User: A glutamate stands out among leucines and alanines on a helix of my target, an Acetobacter protein with an IS150 InsJ-like helix-turn-helix domain.

Target: MGSPLSLRDDHDSSELRRLARRSRNVGQSRRLLALAAIYDGASRGEAALLAGTDRQSIRDWVVRFNAAGPDGLVDRHGGDRKPA

Starting nanobody: EVQLVESGGGLVQPGGSLTLSCAASGSISSFNAVAWYRQAPGKKRELVAEILRDGGTDYMDSVKGRFTISRDNAKNSVYLQMNSLRAEDTAVYYCAALRILGAYTYSRHWGQGTLVTVSS

In silico complex, binder last:
């Protein structure tokens, strides 16, 4: 819970859930549903549990979403890839 | 149906301590997360502390080092130990529990709240 980033004001939980159902990108759907829970009052720890991830990932998703909305949550080559 | 009942609130002097309890009517271990929230008059409800099923805990910055959340599964209870209380900690404290029901589906259950007043 440190200094949490607030989600942007121009979206809500219902909208994110609708977008998640329509998305063909599994990663985007997962991330949208995690953020929808935060709009509903979930903590970052609770959102991480729901999404099967950790608090650092949730923080990163909030940053991406605040910057680019739903489109910022689309997978890019499986997220953070290790150096090949 | 699960009921959460908070207790332990009251009037306390600045610098004092209180222990809040949240008792569940069912098994507390069935919840994926349990948390304490608080709401002061005229302010939004804020998350104070949480404990996850695996035992992981987290706290809001202003209470770190002063408050401790813990769980006793045998007593079906979660506790919030509040030390070094300040006037700004005055609020109604609520227990809330989250249960994951399936893929992308969850429920949250709230208690009635217990009043904590920190005053001379």
């Amino acid at each position: 819970m440190g200094s949490p980033l607030s989600l942007r004001d121009d979206h809500d939980s219902s909208e994110l859930r609708r977008l998640a159902r329509r998305s063909r990108n599994v990663g985007q759907s997962r991330r949208l549903l995690a953020l929808a829970a935060i709009y509903d009052g979930a903590s970052r720890g609770e959102a991480a549990l729901l999404a099967g991830t950790d608090r650092q990932s949730i923080r990163d998703w909030v940053v991406r979403f605040n910057a680019a909305g739903p489109d910022g949550l689309v997978d890019r080559h499986g997220g953070d890839r290790k150096p090949a | 149906e699960v009921q959460l009942v908070e207790s332990g609130g009251g009037l306390v002097q600045p610098g004092g301590s209180l222990t809040l309890s949240c008792a569940a009517s069912g098994s507390i271990s069935s919840f994926n997360a349990v948390a304490w929230y608080r709401q002061a008059p005229g302010k939004k409800r804020e998350l104070v502390a949480e404990i996850l099923r695996d035992g992981g805990t987290d706290y809001m910055d202003s209470v770190k080092g002063r408050f401790t959340i813990s769980r006793d599964n045998a007593k079906n209870s979660v506790y919030l130990q509040m030390n070094s209380l300040r006037a700004e900690d005055t609020a109604v404290y609520y227990c809330a529990a989250l249960r994951i029901l399936g893929a992308y589906t969850y429920s949250r259950h709230w208690g009635q709240g217990t009043l904590v007043t920190v005053s001379s």

Advisor: The structures are computed rather than measured, as is every verdict on whether binding rises, falls or holds. Numbering runs sequentially along each chain, without an antibody scheme.

User: Each round mutates the parent, the best binder so far. The starting one has no reliable pose, so its contacts are unknown. Could histidine in place of Leu98, in CDR3, boost binding?

Advisor: No, predicted binding drops. The pose stays uncertain, leaving no contacts to explain why.

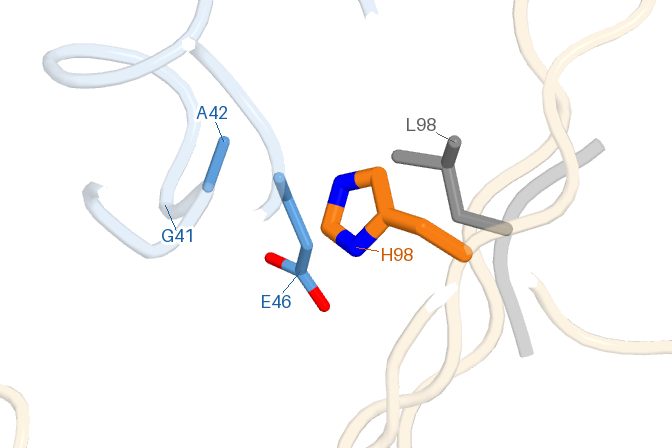
Histidine in place of Leu98 with target Gly41, Ala42 and Glu46 (old side chain gray, new orange, target blue). Each close-up shows one of several predicted models, with close polar atoms joined by dashes; the discussion ignores those that don't recur across predictions.

User: Do isoleucine in place of Leu52 and lysine in place of Asp58, both in CDR2, bring stronger binding?

Advisor: No, modelled binding weakens. Again no clear pose emerges, and neither mutation can be blamed alone.

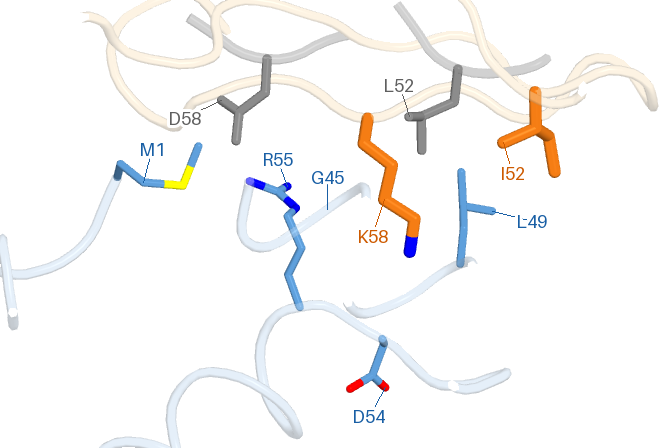
Isoleucine in place of Leu52 and lysine in place of Asp58, with target Gly45, Leu49 and Arg55.

User: Would phenylalanine in place of Leu98 help or hurt?

Advisor: It is predicted to help greatly, and this becomes the parent. A clear pose appears, with the ring against target Glu46 and Leu50. Covering that helix may help seat the loop.

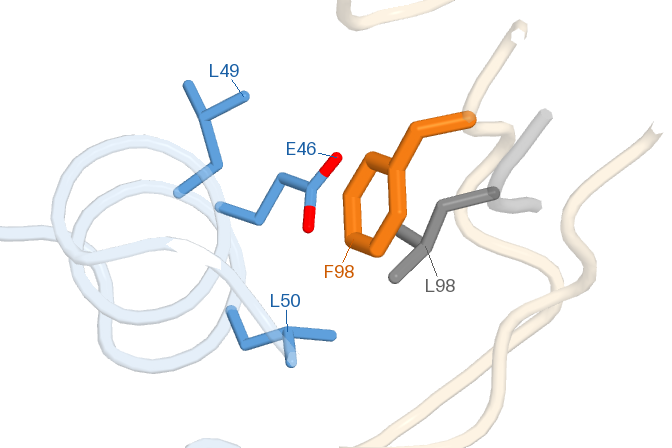
Phenylalanine in place of Leu98, with target Glu46, Leu49 and Leu50.

User: Does serine in place of Phe98, removing that ring from target Glu46 and Leu50, favor or disfavor binding?

Advisor: Neither appreciably, by prediction, so Phe98 stays. Serine hydrogen-bonds to target Glu46, while binder Tyr106 gains contacts with target Ala42 and Glu46. These may compensate, so a ring seems optional.

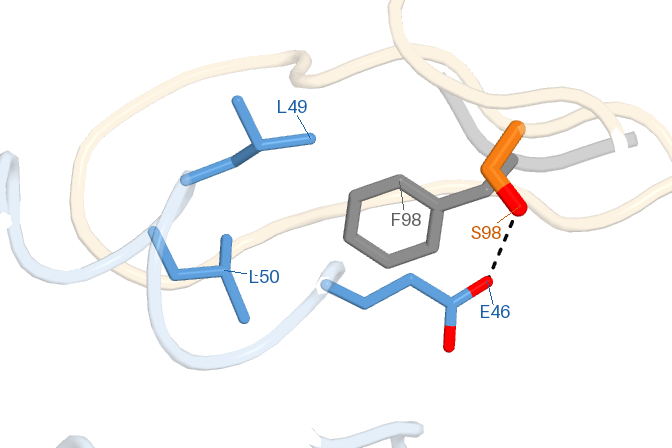
Serine in place of Phe98, with target Glu46, Leu49 and Leu50.

User: Binder Tyr104, in CDR3, rests on target Leu33, Leu50 and Ala51 and hydrogen-bonds to the target's Arg30 backbone. Does asparagine in its place sacrifice binding strength?

Advisor: Yes, much predicted strength goes. The pose becomes uncertain, probably because a small polar side chain cannot cover this hydrophobic patch.

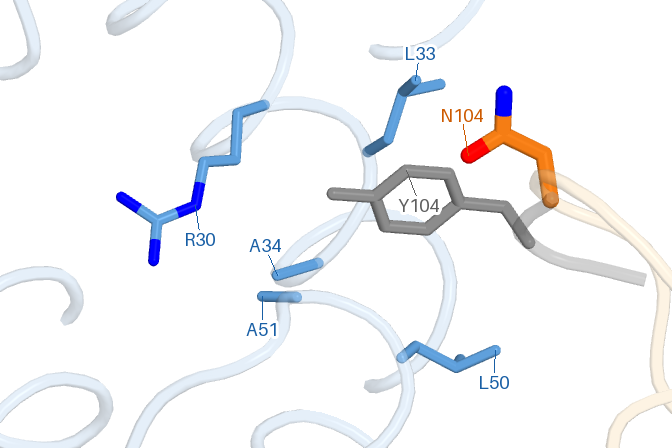
Asparagine in place of Tyr104, with target Arg30, Leu33 and Leu50.

User: Binder Leu52 grazes target Leu49 and Arg55, and CDR3's Arg108 forms a salt bridge with target Glu46. Is phenylalanine in place of Leu52, with lysine in place of Arg108, a gain or a loss?

Advisor: A predicted gain, and both carry forward. Phe52 lies against target Gly45 and Leu49. Lys108 keeps the bridge and hydrogen-bonds to the target's Gly41 backbone, while binder Glu50 meets target Glu46. Either mutation could be responsible.

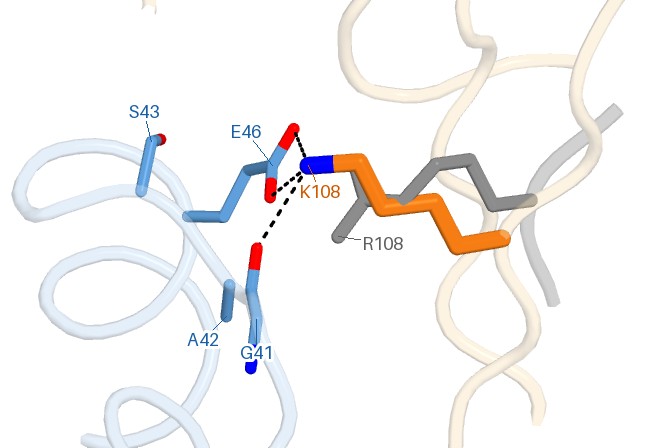
Lysine in place of Arg108, with target Gly41 and Glu46.

User: CDR3's Thr105 only brushes target Leu50. Could glycine in its place, with serine in place of the bridging Lys108, boost binding?

Advisor: No, computed binding falls sharply. No dependable pose remains, perhaps because the charge pair is gone, glycine loosens the loop, or both.

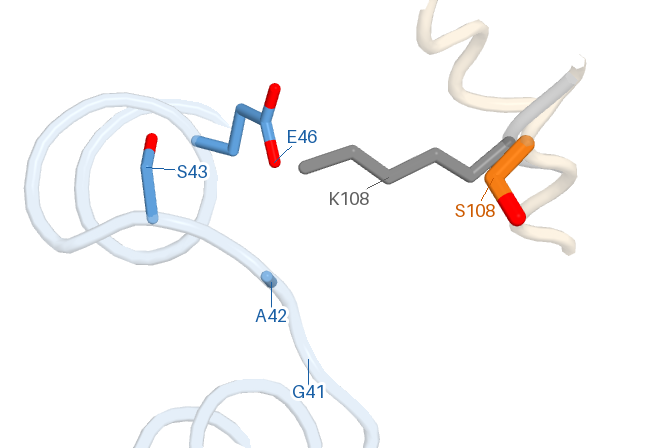
Serine in place of Lys108, with target Gly41 and Glu46.

User: CDR1's Asn32 skims target Leu49, and CDR2's Tyr59 skims target Met1. Do glycine in place of Asn32 and asparagine in place of Tyr59 strengthen binding?

Advisor: No, expected binding weakens. Gly32 still skims target Leu49, Asn59 makes no lasting contact, and binder Phe52 loses its packing on Leu49. The harm may be indirect.

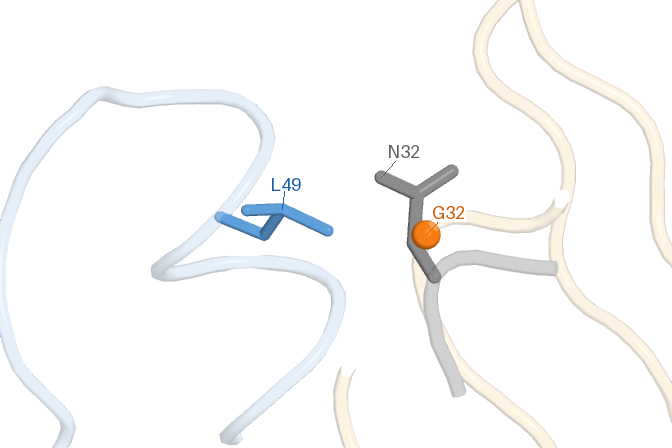
Glycine in place of Asn32, with target Leu49.

User: Would leucine in place of Lys108, the partner of target Gly41 and Glu46, help or hurt?

Advisor: It is predicted to hurt badly. The pose is no longer clear. Leucine offers neither charge nor a side-chain hydrogen bond, so this lone mutation suggests those polar links matter.

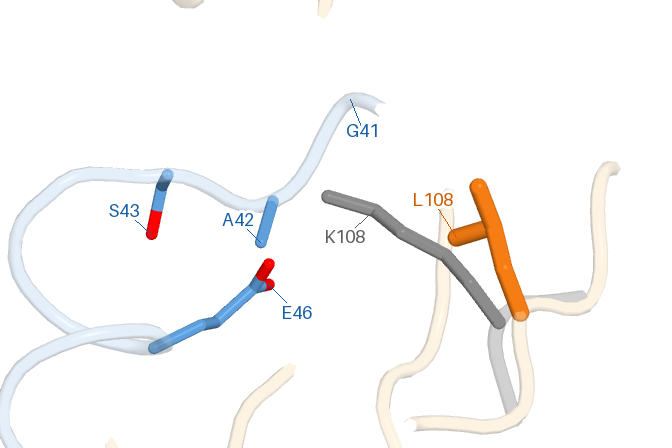
Leucine in place of Lys108, with target Gly41 and Glu46.

User: CDR3's Tyr106 hydrogen-bonds to target Arg17 and touches target Ala37 and Leu50. Comment on whether phenylalanine in its place favors binding.

Advisor: It favors modelled binding and joins the parent. The ring contacts target Ala37, Asp40, Ala42 and Leu50. Binder Tyr104 gains a backbone hydrogen bond to target Arg17 and contact with target Ala34, though binder Ile100 leaves target Leu49. Shedding the hydroxyl may let the ring settle more snugly.

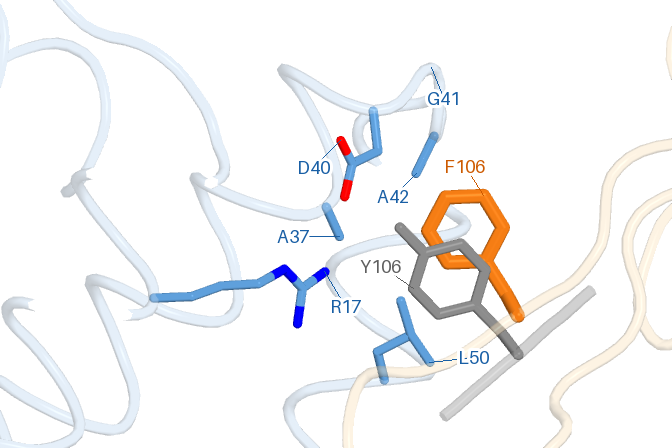
Phenylalanine in place of Tyr106, with target Arg17, Ala37, Asp40 and Ala42.

User: Does tyrosine in place of Phe98, which lies on target Glu46 and Leu50, sacrifice strength?

Advisor: Yes, predicted strength declines. Tyrosine hydrogen-bonds to the target's Glu46 backbone but loses Leu50, and binder Phe52, Tyr104 and Phe106 each lose a contact. Although binder Asn32 and Ile100 now reach target Leu49, accommodating the hydroxyl seems to disturb the other rings.

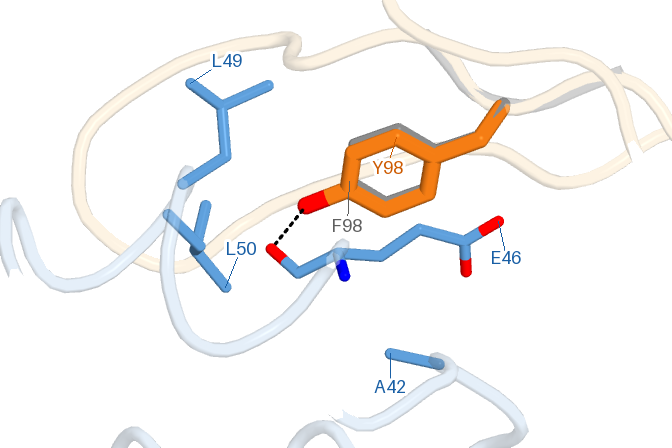
Tyrosine in place of Phe98, with target Glu46 and Leu50.

User: Take glutamine in place of Asn32, at the edge of target Leu49, and methionine in place of Phe106, on target Ala37, Asp40, Ala42 and Leu50. Gain or loss?

Advisor: A large computed loss. Gln32 stays marginal, Met106 misses target Ala37, and binder Asp58 loses its salt bridge to target Arg55. The missing ring is a plausible cause, though this round doesn't isolate it.

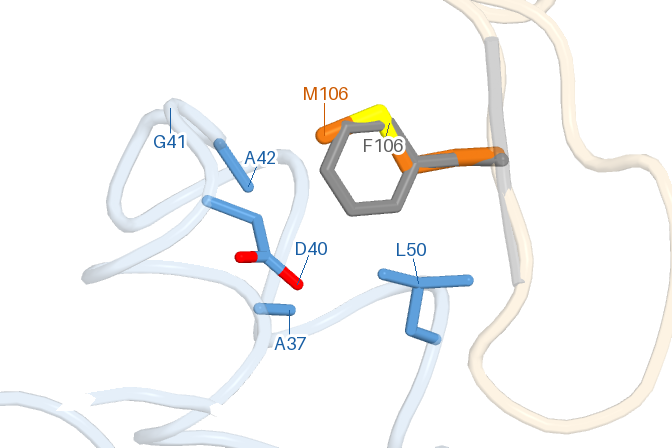
Methionine in place of Phe106, with target Ala37, Asp40 and Ala42.

User: Binder Tyr104 now covers target Leu33, Ala34, Leu50 and Ala51. Could phenylalanine in its place boost binding?

Advisor: No, predicted binding stays about level, and Tyr104 remains. Phenylalanine keeps those contacts and the backbone bond to target Arg17, and adds target Arg30. The hydroxyl appears dispensable.

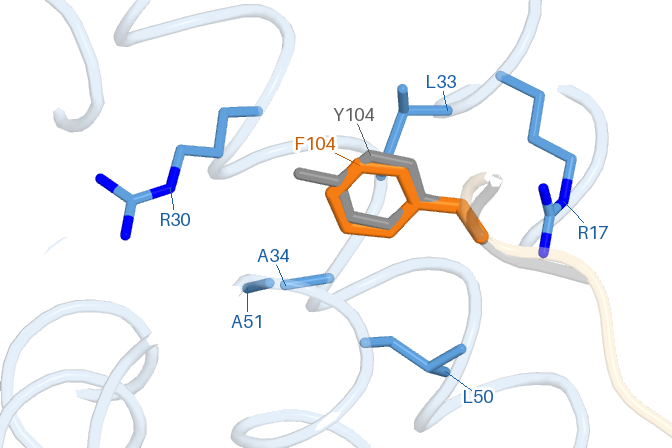
Phenylalanine in place of Tyr104, with target Arg30, Leu33 and Ala34.

User: On that same patch, does glutamate in place of Tyr104 bring stronger binding?

Advisor: No, modelled binding is far weaker. Glutamate retains only target Leu33, and binder Phe52, Phe98 and Phe106 lose leucine contacts, although binder Asn32 and Ile100 gain target Leu49. A charge probably suits this greasy surface poorly.

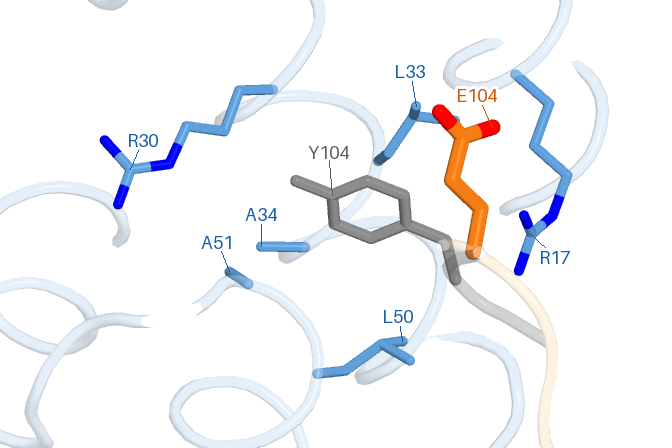
Glutamate in place of Tyr104, with target Leu33, Ala34 and Leu50.

User: CDR3's Ile100 touches target Leu50, as does binder Phe106 from its niche by target Ala37 and Ala42. Would tyrosine in place of Ile100 and tryptophan in place of Phe106 help or hurt?

Advisor: They are expected to hurt severely. No convincing pose survives. Either larger side chain might crowd the interface.

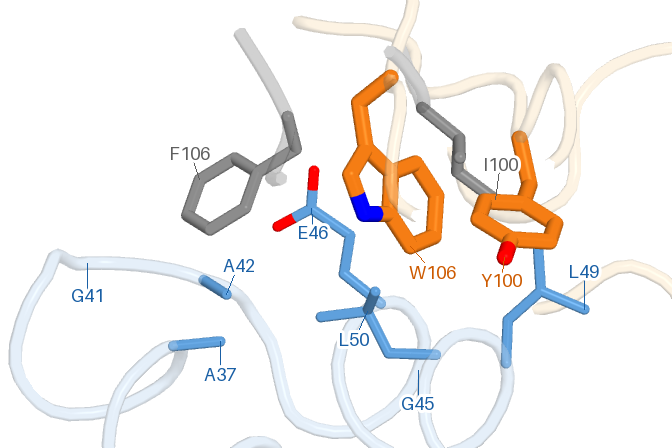
Tyrosine in place of Ile100 and tryptophan in place of Phe106, with target Ala37, Ala42 and Leu50.

User: Does methionine in place of Phe98, against target Glu46 and Leu50, favor or disfavor binding?

Advisor: Neither: predicted binding is similar, so Phe98 stays. Methionine keeps both contacts, which may suffice. Binder Ala33 and Phe52 gain target Glu46, while binder Ile100 takes over from Phe52 on target Leu49.

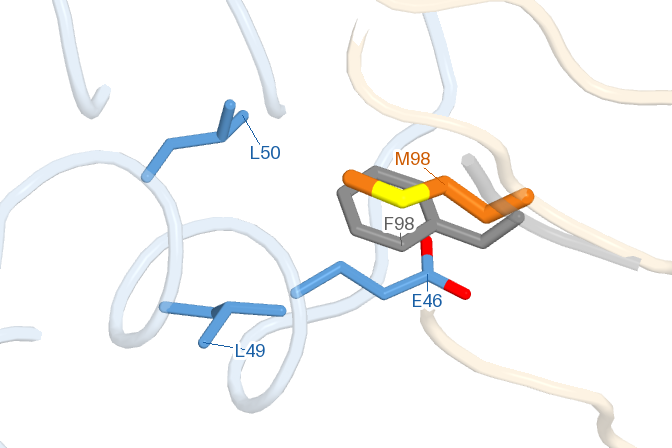
Methionine in place of Phe98, with target Glu46, Leu49 and Leu50.

User: Which design comes out best, and what does this target want?

Advisor: The best carries Phe52, Phe98, Phe106 and Lys108, and is predicted to bind far better than the start: EVQLVESGGGLVQPGGSLTLSCAASGSISSFNAVAWYRQAPGKKRELVAEIFRDGGTDYMDSVKGRFTISRDNAKNSVYLQMNSLRAEDTAVYYCAAFRILGAYTFSKHWGQGTLVTVSS

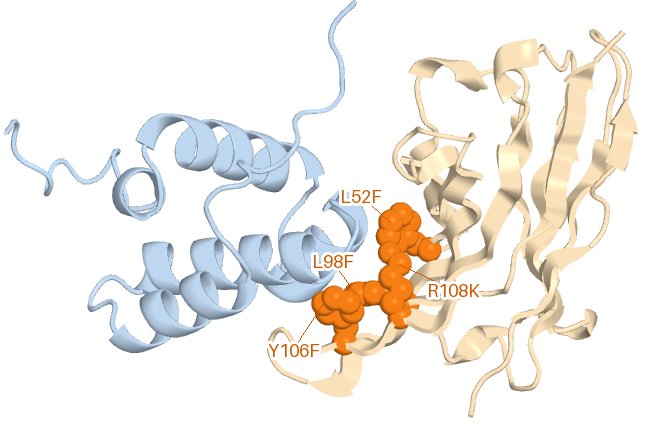
The final complex, with the target pale blue, the binder pale orange and side chains that differ from the start as orange spheres.

The predictions favor a CDR3 that surrounds target Leu50 with positions 98, 100, 104 and 106. They prefer tyrosine or phenylalanine at 104 and phenylalanine at 106, with isoleucine retained at 100. At 98, serine and methionine roughly match phenylalanine, while leucine, histidine and tyrosine trail, a pattern the contacts don't fully explain.

They also favor a positive side chain at binder 108, facing target Glu46. In CDR2, Phe52 covers target Gly45 and Leu49, and Asp58 pairs with target Arg55, though neither position is tested alone.

They disfavor asparagine or glutamate at 104, leucine at 108, and a ring hydroxyl at 98 or 106. Methionine or tryptophan at 106 and tyrosine at 100 also look risky, but that evidence comes only from paired mutations.